User: The target is a DUF1488 domain-containing protein from an unclassified Pigmentiphaga, and the binder is a 91-residue minibinder.

Target sequence: MPHRLAAGTTPLATRDGVRFTLFHETRGPQVYEVDAQVLRTCFGAPDDRVDHLLTAYLAGQAEIHDVAAGVPGGPHGSVTRLGPEDFAGRQA

Starting binder sequence: SPLFKKILFLAFKKILKNFKKKPDLANLINLEQILDITAFHLEDGIVTADDALEIRNTIESAVKKRSKKYYKKGKPTFDKYYKIFMKAKNQ

The predicted pose of the binder on its target:
Amino acid sequence: MPHRLAAGTTPLATRDGVRFTLFHETRGPQVYEVDAQVLRTCFGAPDDRVDHLLTAYLAGQAEIHDVAAGVPGGPHGSVTRLGPEDFAGRQA
Amino acid sequence: SPLFKKILFLAFKKILKNFKKKPDLANLINLEQILDITAFHLEDGIVTADDALEIRNTIESAVKKRSKKYYKKGKPTFDKYYKIFMKAKNQ
């Protein structure tokens, strides 16, 4: 199923992770949150400081978006979390 | 931490500007995410209930002024966070 990056989205960070939106041609906009643990273990964030999480997200953006596109989306208004399980092949 | 509050307000201003320029579903969703993150930072003490209410009221007003369609779509979320933020203010 094809997907496209959401035009003009701004990623939003907390200590729990980074939220972003992808546009899917069939499902429309879908909100995801990549877990801070994934950003620390897979994408180089040294801790949960917001600027480190955002930097890790931006550095891993293409892979994070590809993983997100392969996860079933939820209804409008829901947030789909991407946890360590979704990145298992990379953690090794 | 003042860094999380600063990042929230910068993102809020940018996303609000984007919605004012182009009222579409993606920008509405981003405004709704600002409210969810604001609620997170209300819970961890980084923003006050007054700050949270100001953010919510500003978002609702901007959406209502620019799109009846997107106001209707976002109203359940605006009302949800009004209740949450008013409860916190009254504590």
């Amino acid at each position: 199923m094809p997907h496209r990056l959401a035009a003009g989205t701004t990623p939003l960070a907390t200590r729990d992770g980074v939220r972003f939106t992808l546009f899917h041609e069939t499902r429309g906009p879908q909100v995801y949150e990549v877990d801070a643990q994934v950003l620390r273990t897979c994408f180089g964030a040294p801790d949960d400081r917001v600027d480190h999480l955002l930097t890790a997200y931006l550095a891993g953006q293409a892979e994070i978006h590809d993983v997100a596109a392969g996860v079933p989306g939820g209804p409008h208004g829901s947030v789909t979390r991407l946890g360590p399980e979704d990145f298992a092949g990379r953690q090794a | 931490s003042p860094l999380f509050k600063k990042i929230l307000f910068l993102a809020f201003k940018k996303i609000l500007k984007n919605f004012k320029k182009k009222p579409d579903l993606a920008n509405l969703i981003n405004l709704e995410q600002i409210l969810d993150i604001t609620a997170f930072h209300l819970e961890d003490g980084i923003v006050t209930a007054d700050d949270a209410l100001e953010i919510r009221n500003t978002i609702e007003s901007a959406v209502k002024k620019r799109s009846k369609k997107y106001y209707k779509k976002g109203k359940p979320t605006f009302d949800k966070y009004y209740k949450i933020f008013m409860k916190a203010k009254n504590q």

What is the site on the target like?

Model: It consists mostly of loops, including the stretch from A6 to R15 as well as R49 and H76. Strands contribute R19, T21, P29 and V31, while V50, D51 and L54 are helical. All structures and binding effects discussed here are computed, and none is measured.

User: What does F4→K, in the binder's first helix, do?

Model: F4→K is predicted to be neutral. The starting design has no reliable placement on the target, so the contacts of F4 are unknown, and the new lysine finds no lasting partner. The mutation is not kept.

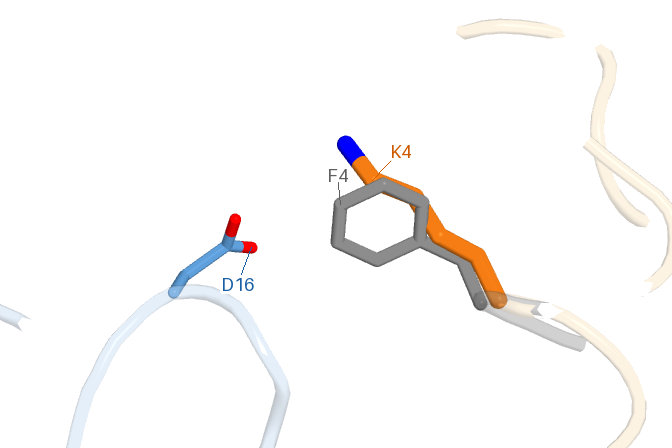
F4→K near target D16, with the old binder laid onto the new pose, the old side chain in gray, the new one in orange and the target in blue. In every panel, a dashed line is a polar contact in that particular model; the text follows the consensus of the predictions, so the two can differ.

User: What about I37→M + K73→R, in the second and fourth helices?

Model: This pair is expected to reduce affinity relative to the start. It preserves a hydrophobic side chain and a positive charge, but neither design is placed reliably enough for contacts to explain the loss.

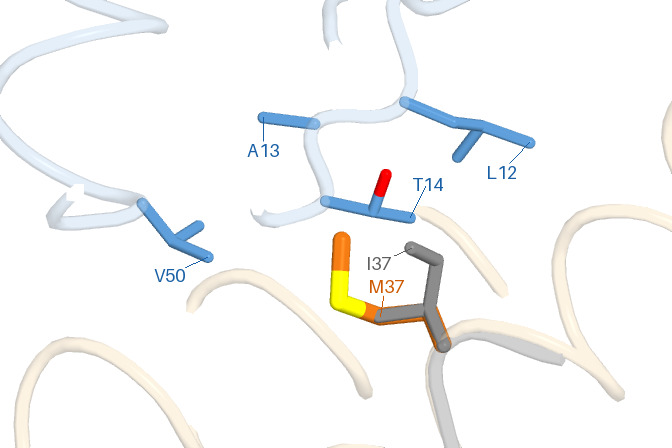
I37→M beside target L12, A13, T14 and V50, with the old binder laid onto the new pose.

User: And D44→T, in the second helix?

Model: D44→T is predicted to impair binding. It removes a negative charge and adds a β-branched residue, which helices tend to disfavor. Either could matter, though there is no dependable pose to check them against.

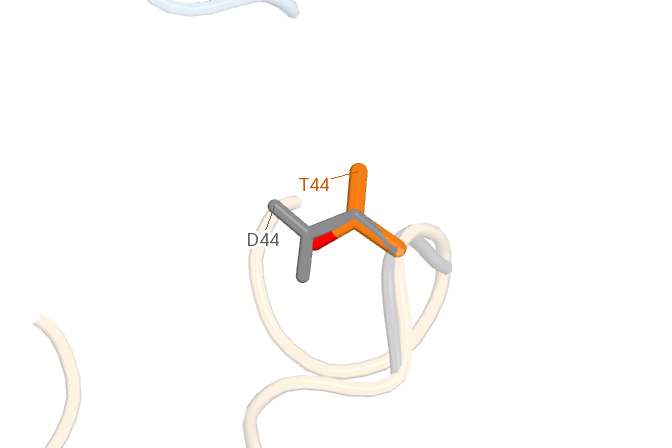
D44→T, with the old binder laid onto the new pose and no target residue near enough to draw.

User: How does A26→G + D44→P fare?

Model: It is predicted to be deleterious, so the start remains the best design so far. The binding geometry is again uncertain. Glycine adds flexibility and proline lacks a backbone hydrogen bond donor, so either might unsettle the second helix, where both sit.

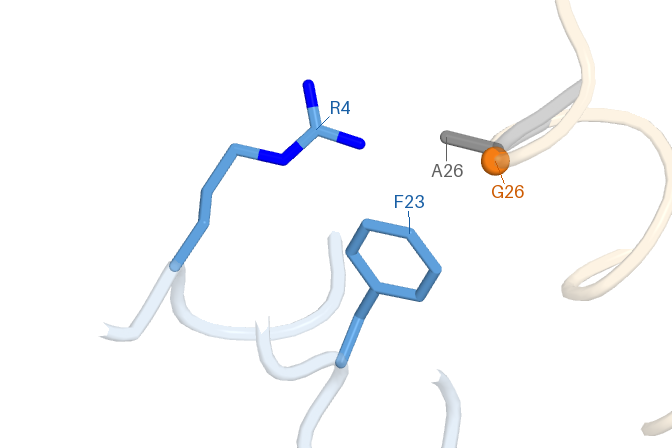
A26→G near target R4 and F23, with the old binder superimposed on the new pose.

User: What happens with F4→K + F40→Q?

Model: This candidate is expected to enhance affinity greatly and becomes the best design so far. The binder now has a well-defined pose. K4 rests against target V50, while Q40, in the second helix, lies along target R15 and forms hydrogen bonds with it that involve the backbone.

Since F4→K alone makes little difference, the gain points to F40→Q, at least alongside K4. A polar amide plausibly suits this loop because it offers hydrogen bonds that a phenyl ring cannot.

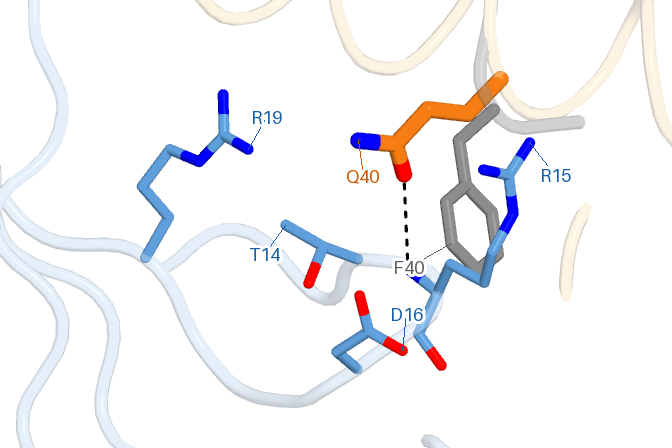
F40→Q with target T14, R15, D16 and R19.

User: Building on that design, what does I29→M + K73→N do?

Model: It is predicted to impair binding severely. Beforehand, I29 in the second helix sits against target P29 and H76, and binder K73 only grazes H76. Afterward, no reliable pose remains. Flexible methionine may fit less well than compact isoleucine, but the two mutations cannot be separated.

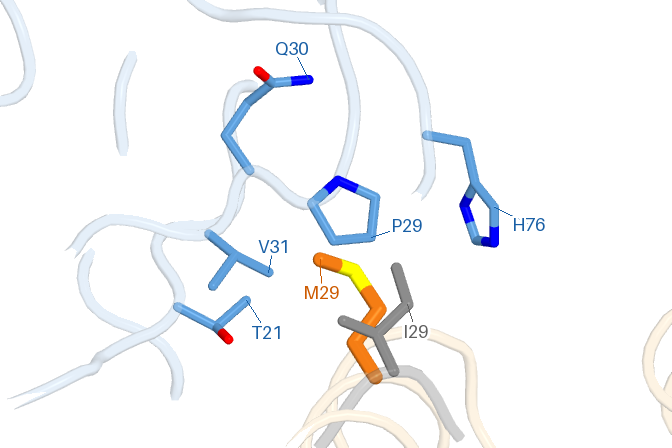
I29→M laid onto the earlier pose, near target T21, P29, V31 and H76.

User: What about Q33→V + I37→E, both in the second helix?

Model: The pair is predicted to be strongly deleterious. Binder Q33 hydrogen bonds to target R19 and contacts V31, while binder I37 covers target L12 and T14. Valine cannot make that hydrogen bond, and glutamate brings charge to a largely nonpolar patch. Either could explain why the candidate's placement becomes uncertain.

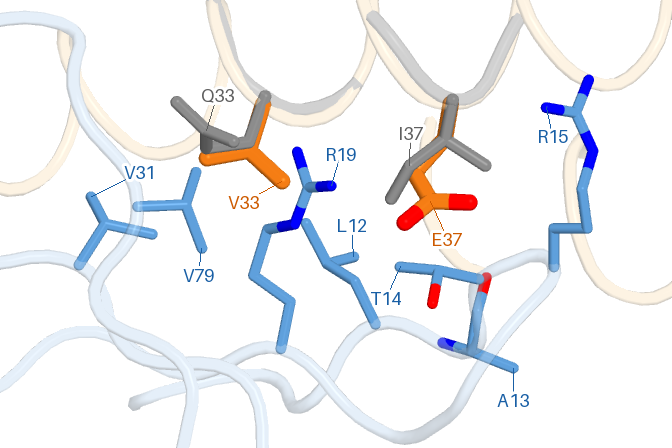
Q33→V + I37→E laid onto the earlier pose, with target L12, T14, R19 and V31 among the neighbors.

User: And I29→Y by itself?

Model: I29→Y is expected to reduce affinity sharply. The packing against target P29 and H76 gives way to an unresolved pose. This single mutation shows that position 29 is sensitive, perhaps because its niche suits the size and shape of isoleucine.

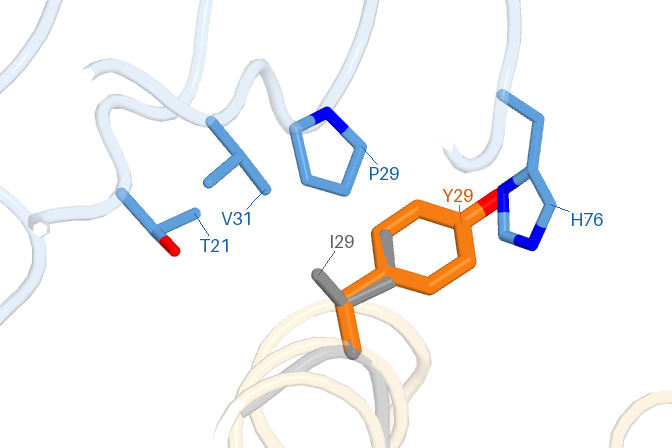
I29→Y overlaid on the earlier pose beside target T21, P29, V31 and H76.

User: How does K14→Q + E32→F compare?

Model: It is predicted to be highly deleterious. K14, in the first helix, leans on target T10, and E32, in the second, just brushes target H76. With both charges removed and a bulky ring added, the binder has no trustworthy placement. Neither mutation can be singled out.

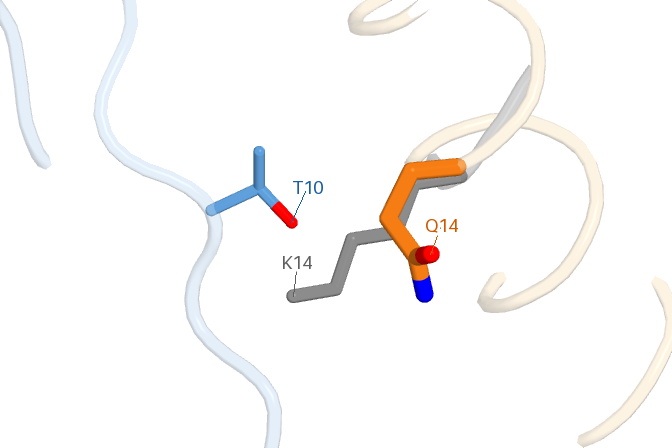
K14→Q overlaid on the earlier pose next to target T10.

User: What does Q40→E + D50→E do?

Model: This candidate is predicted to be neutral and is not carried forward. Like glutamine, E40 lies against target R15 and hydrogen bonds to its backbone. It loses the other backbone hydrogen bond but gains a salt bridge with target R19, which may be an even trade. Binder position 50, in the third helix, has no persistent target contact with either residue.

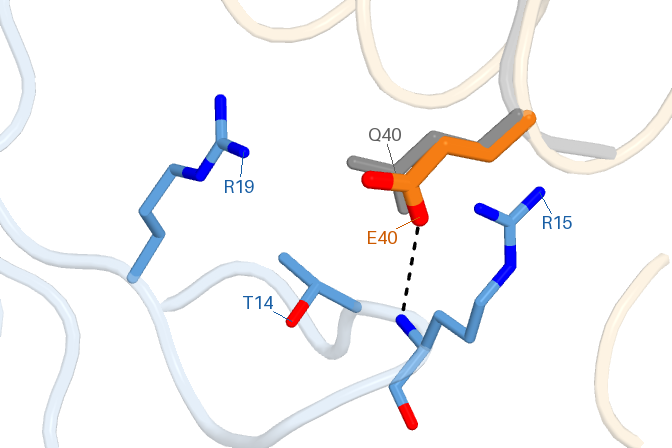
Q40→E with target T14, R15 and R19.

User: And N18→H + E43→D?

Model: Affinity is expected to stay about the same, so the best design so far is unchanged. In the first helix, N18 hydrogen bonds to the backbone of target G8, whereas histidine rests against that glycine. In the second, D43 keeps the salt bridge that E43 makes with target R15, suggesting that charge matters more than length there.

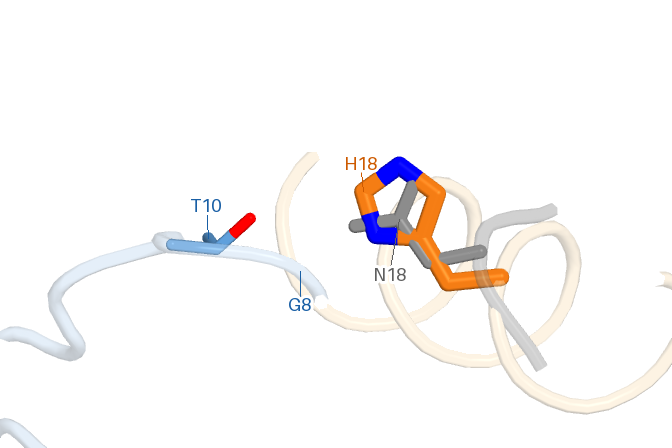
N18→H beside target G8 and T10.

User: What about N18→Q + I29→D?

Model: These mutations are predicted to impair binding greatly. With no dependable pose, neither the hydrogen bond to target G8 nor the packing on P29 and H76 can be traced. Aspartate seems a poor substitute at a hydrophobic contact, although the longer amide at position 18 may contribute too.

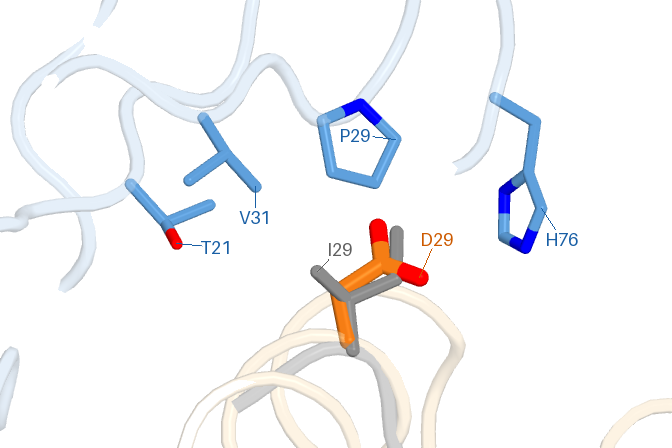
I29→D placed on the earlier pose among target T21, P29, V31 and H76.

User: What is the effect of E32→I alone?

Model: A large drop in affinity is predicted. E32 makes only glancing contact with target H76, yet isoleucine leaves the binder without a clear placement. That faint contact does not explain so large an effect, though the position may need a charged or polar group.

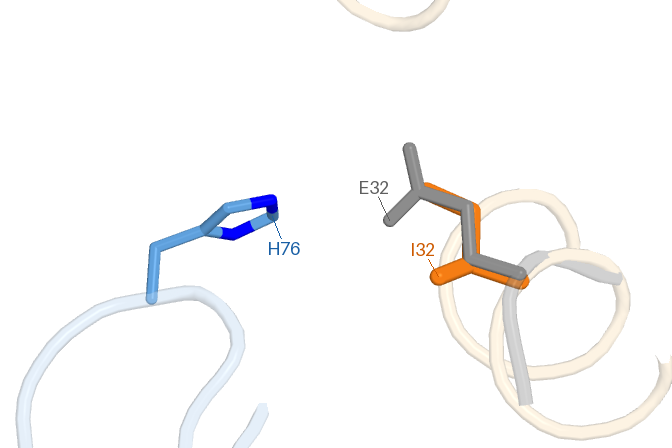
E32→I placed on the earlier pose near target H76.

User: And E32→D?

Model: E32→D is also predicted to be strongly deleterious. Aspartate has no stable target contact, and the binder shifts. Its L3 leaves target R49 and V50 and joins binder I7 against target R15, while binder K4 trades target V50 for a salt bridge with D16. Charge alone thus appears insufficient at position 32, and glutamate's reach probably matters too.

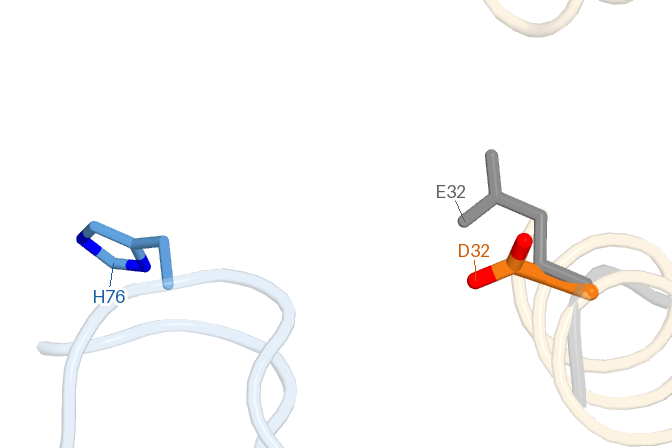
E32→D with target H76.

User: How does A11→S + N27→A fare, in the first and second helices?

Model: It is predicted to improve binding and becomes the best design so far. A11 lightly touches target T10 and L12, whereas S11 grazes only L12. N27 has no regular partner, whereas A27 brushes target T9.

Elsewhere, binder N18 gains packing against target G8, binder N30 moves its hydrogen bond from target T21 to the T10 backbone, and binder I7 loses target L54. The benefit may come from better seating along the target loop, but it cannot be assigned to either mutation.

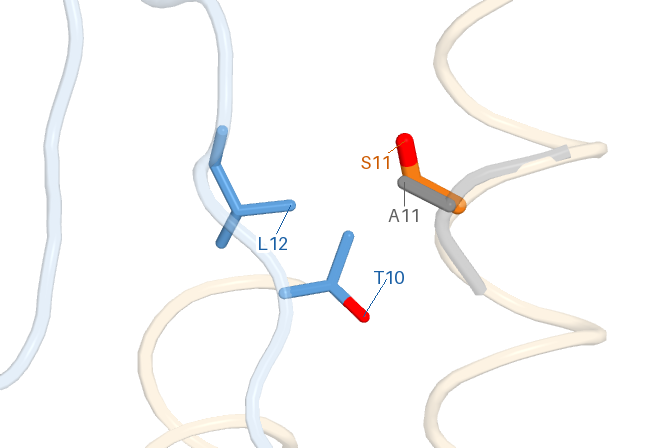
A11→S beside target T10 and L12.

User: With those included, what does I37→L + E43→W do?

Model: It is expected to reduce affinity substantially. Position 37 keeps target T14 but exchanges L12 for R19, and tryptophan gives up the salt bridge to target R15 without finding another partner. The pose shifts: binder L25 and A26 meet target F23, while binder L3 loses target R49 and V50, and binder N18 loses its hydrogen bond to G8. Altered branching, lost charge or both could be responsible.

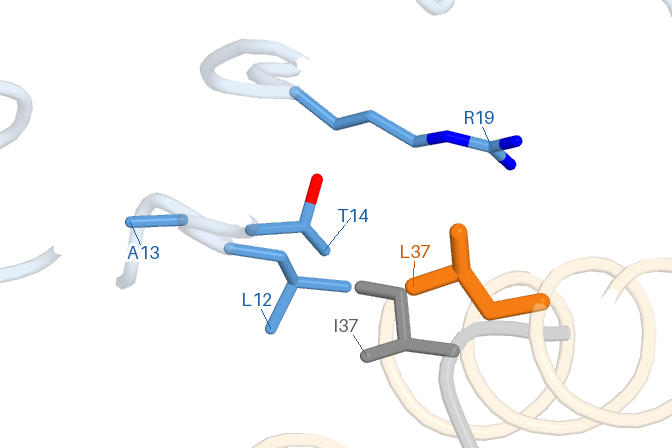
I37→L with target L12, A13, T14 and R19.

User: What about I29→L + D44→A?

Model: This pair is predicted to impair binding severely. Leucine retains target P29 but contacts F23 in place of H76, and alanine removes the salt bridge from D44 to target R15. Binder I37 picks up target R19, but binder L3 and N18 again lose their packing and hydrogen bond, respectively. Changes in the second helix thus seem to disturb the first helix's contacts, with each mutation's share unknown.

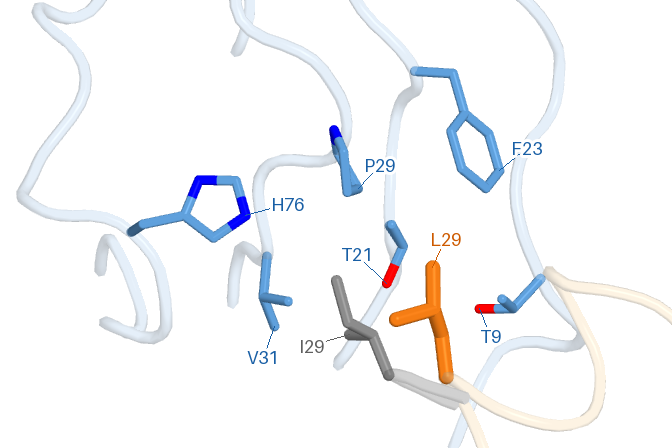
I29→L among target residues including F23, P29 and H76.

User: And A26→E + E32→L?

Model: The prediction is strongly deleterious. In the best design so far, A26 nestles against target P29, and E32 now hydrogen bonds to target H76. The candidate has no settled pose. Leucine cannot make that bond, in keeping with the other losses at position 32, and glutamate may also crowd the space around position 26.

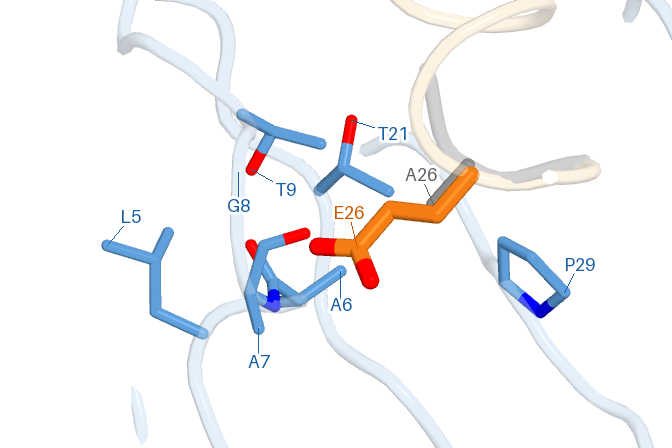
A26→E laid onto the earlier pose, near target L5 to T9, T21 and P29.

User: What does I15→A, in the first helix, do?

Model: I15→A is predicted to be beneficial and is kept. Isoleucine presses against target T10 and L12, while alanine only skims T10, so the contacts alone do not explain the gain. A small, helix-favoring residue may stabilize the helix or leave the target loop more room.

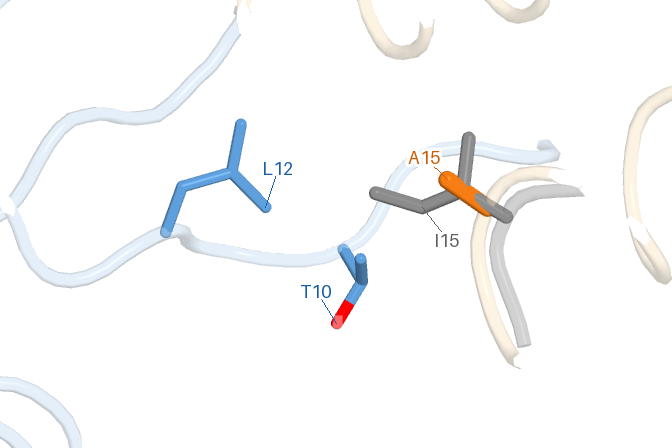
I15→A beside target T10 and L12.

User: Which design is best overall?

Model: It is the one carrying F4→K + A11→S + I15→A + N27→A + F40→Q. It is expected to bind far better than the start, and its interface is modelled with confidence.

Final sequence: SPLKKKILFLSFKKALKNFKKKPDLAALINLEQILDITAQHLEDGIVTADDALEIRNTIESAVKKRSKKYYKKGKPTFDKYYKIFMKAKNQ

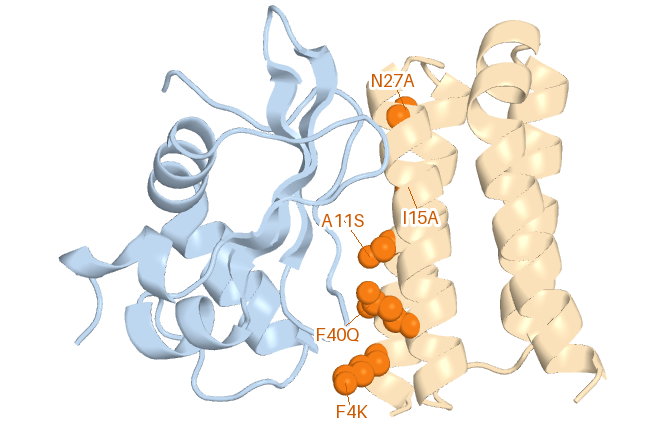
The whole final complex, with the target in pale blue, the binder in pale orange and the side chains that differ from the start as orange spheres.

User: What does this target want from a binder?

Model: The predictions favor a second helix that meets the target's arginines with polar and acidic side chains. Binder Q40, E43 and D44 engage target R15, while binder Q33 and D36 engage target R19. Glutamate at 40 and aspartate at 43 appear tolerated. The same helix supplies hydrophobic packing, with L25, A26 and I29 on target P29, and I34 and I37 on target L12.

Along the target loop, the predictions favor backbone hydrogen bonds from binder N18 and N30 to target G8 and T10, with binder K14 against T10 and small residues at positions 11, 15 and 27. Binder L3, K4 and I7 gather around target V50.

They most clearly disfavor phenylalanine at 40, tyrosine at 29, threonine at 44, and a shorter or hydrophobic replacement for E32, despite its modest contact. Other substitutions at 26, 29, 33 and 37, or removing the acid at 43, also look risky, although that evidence comes only from paired mutations.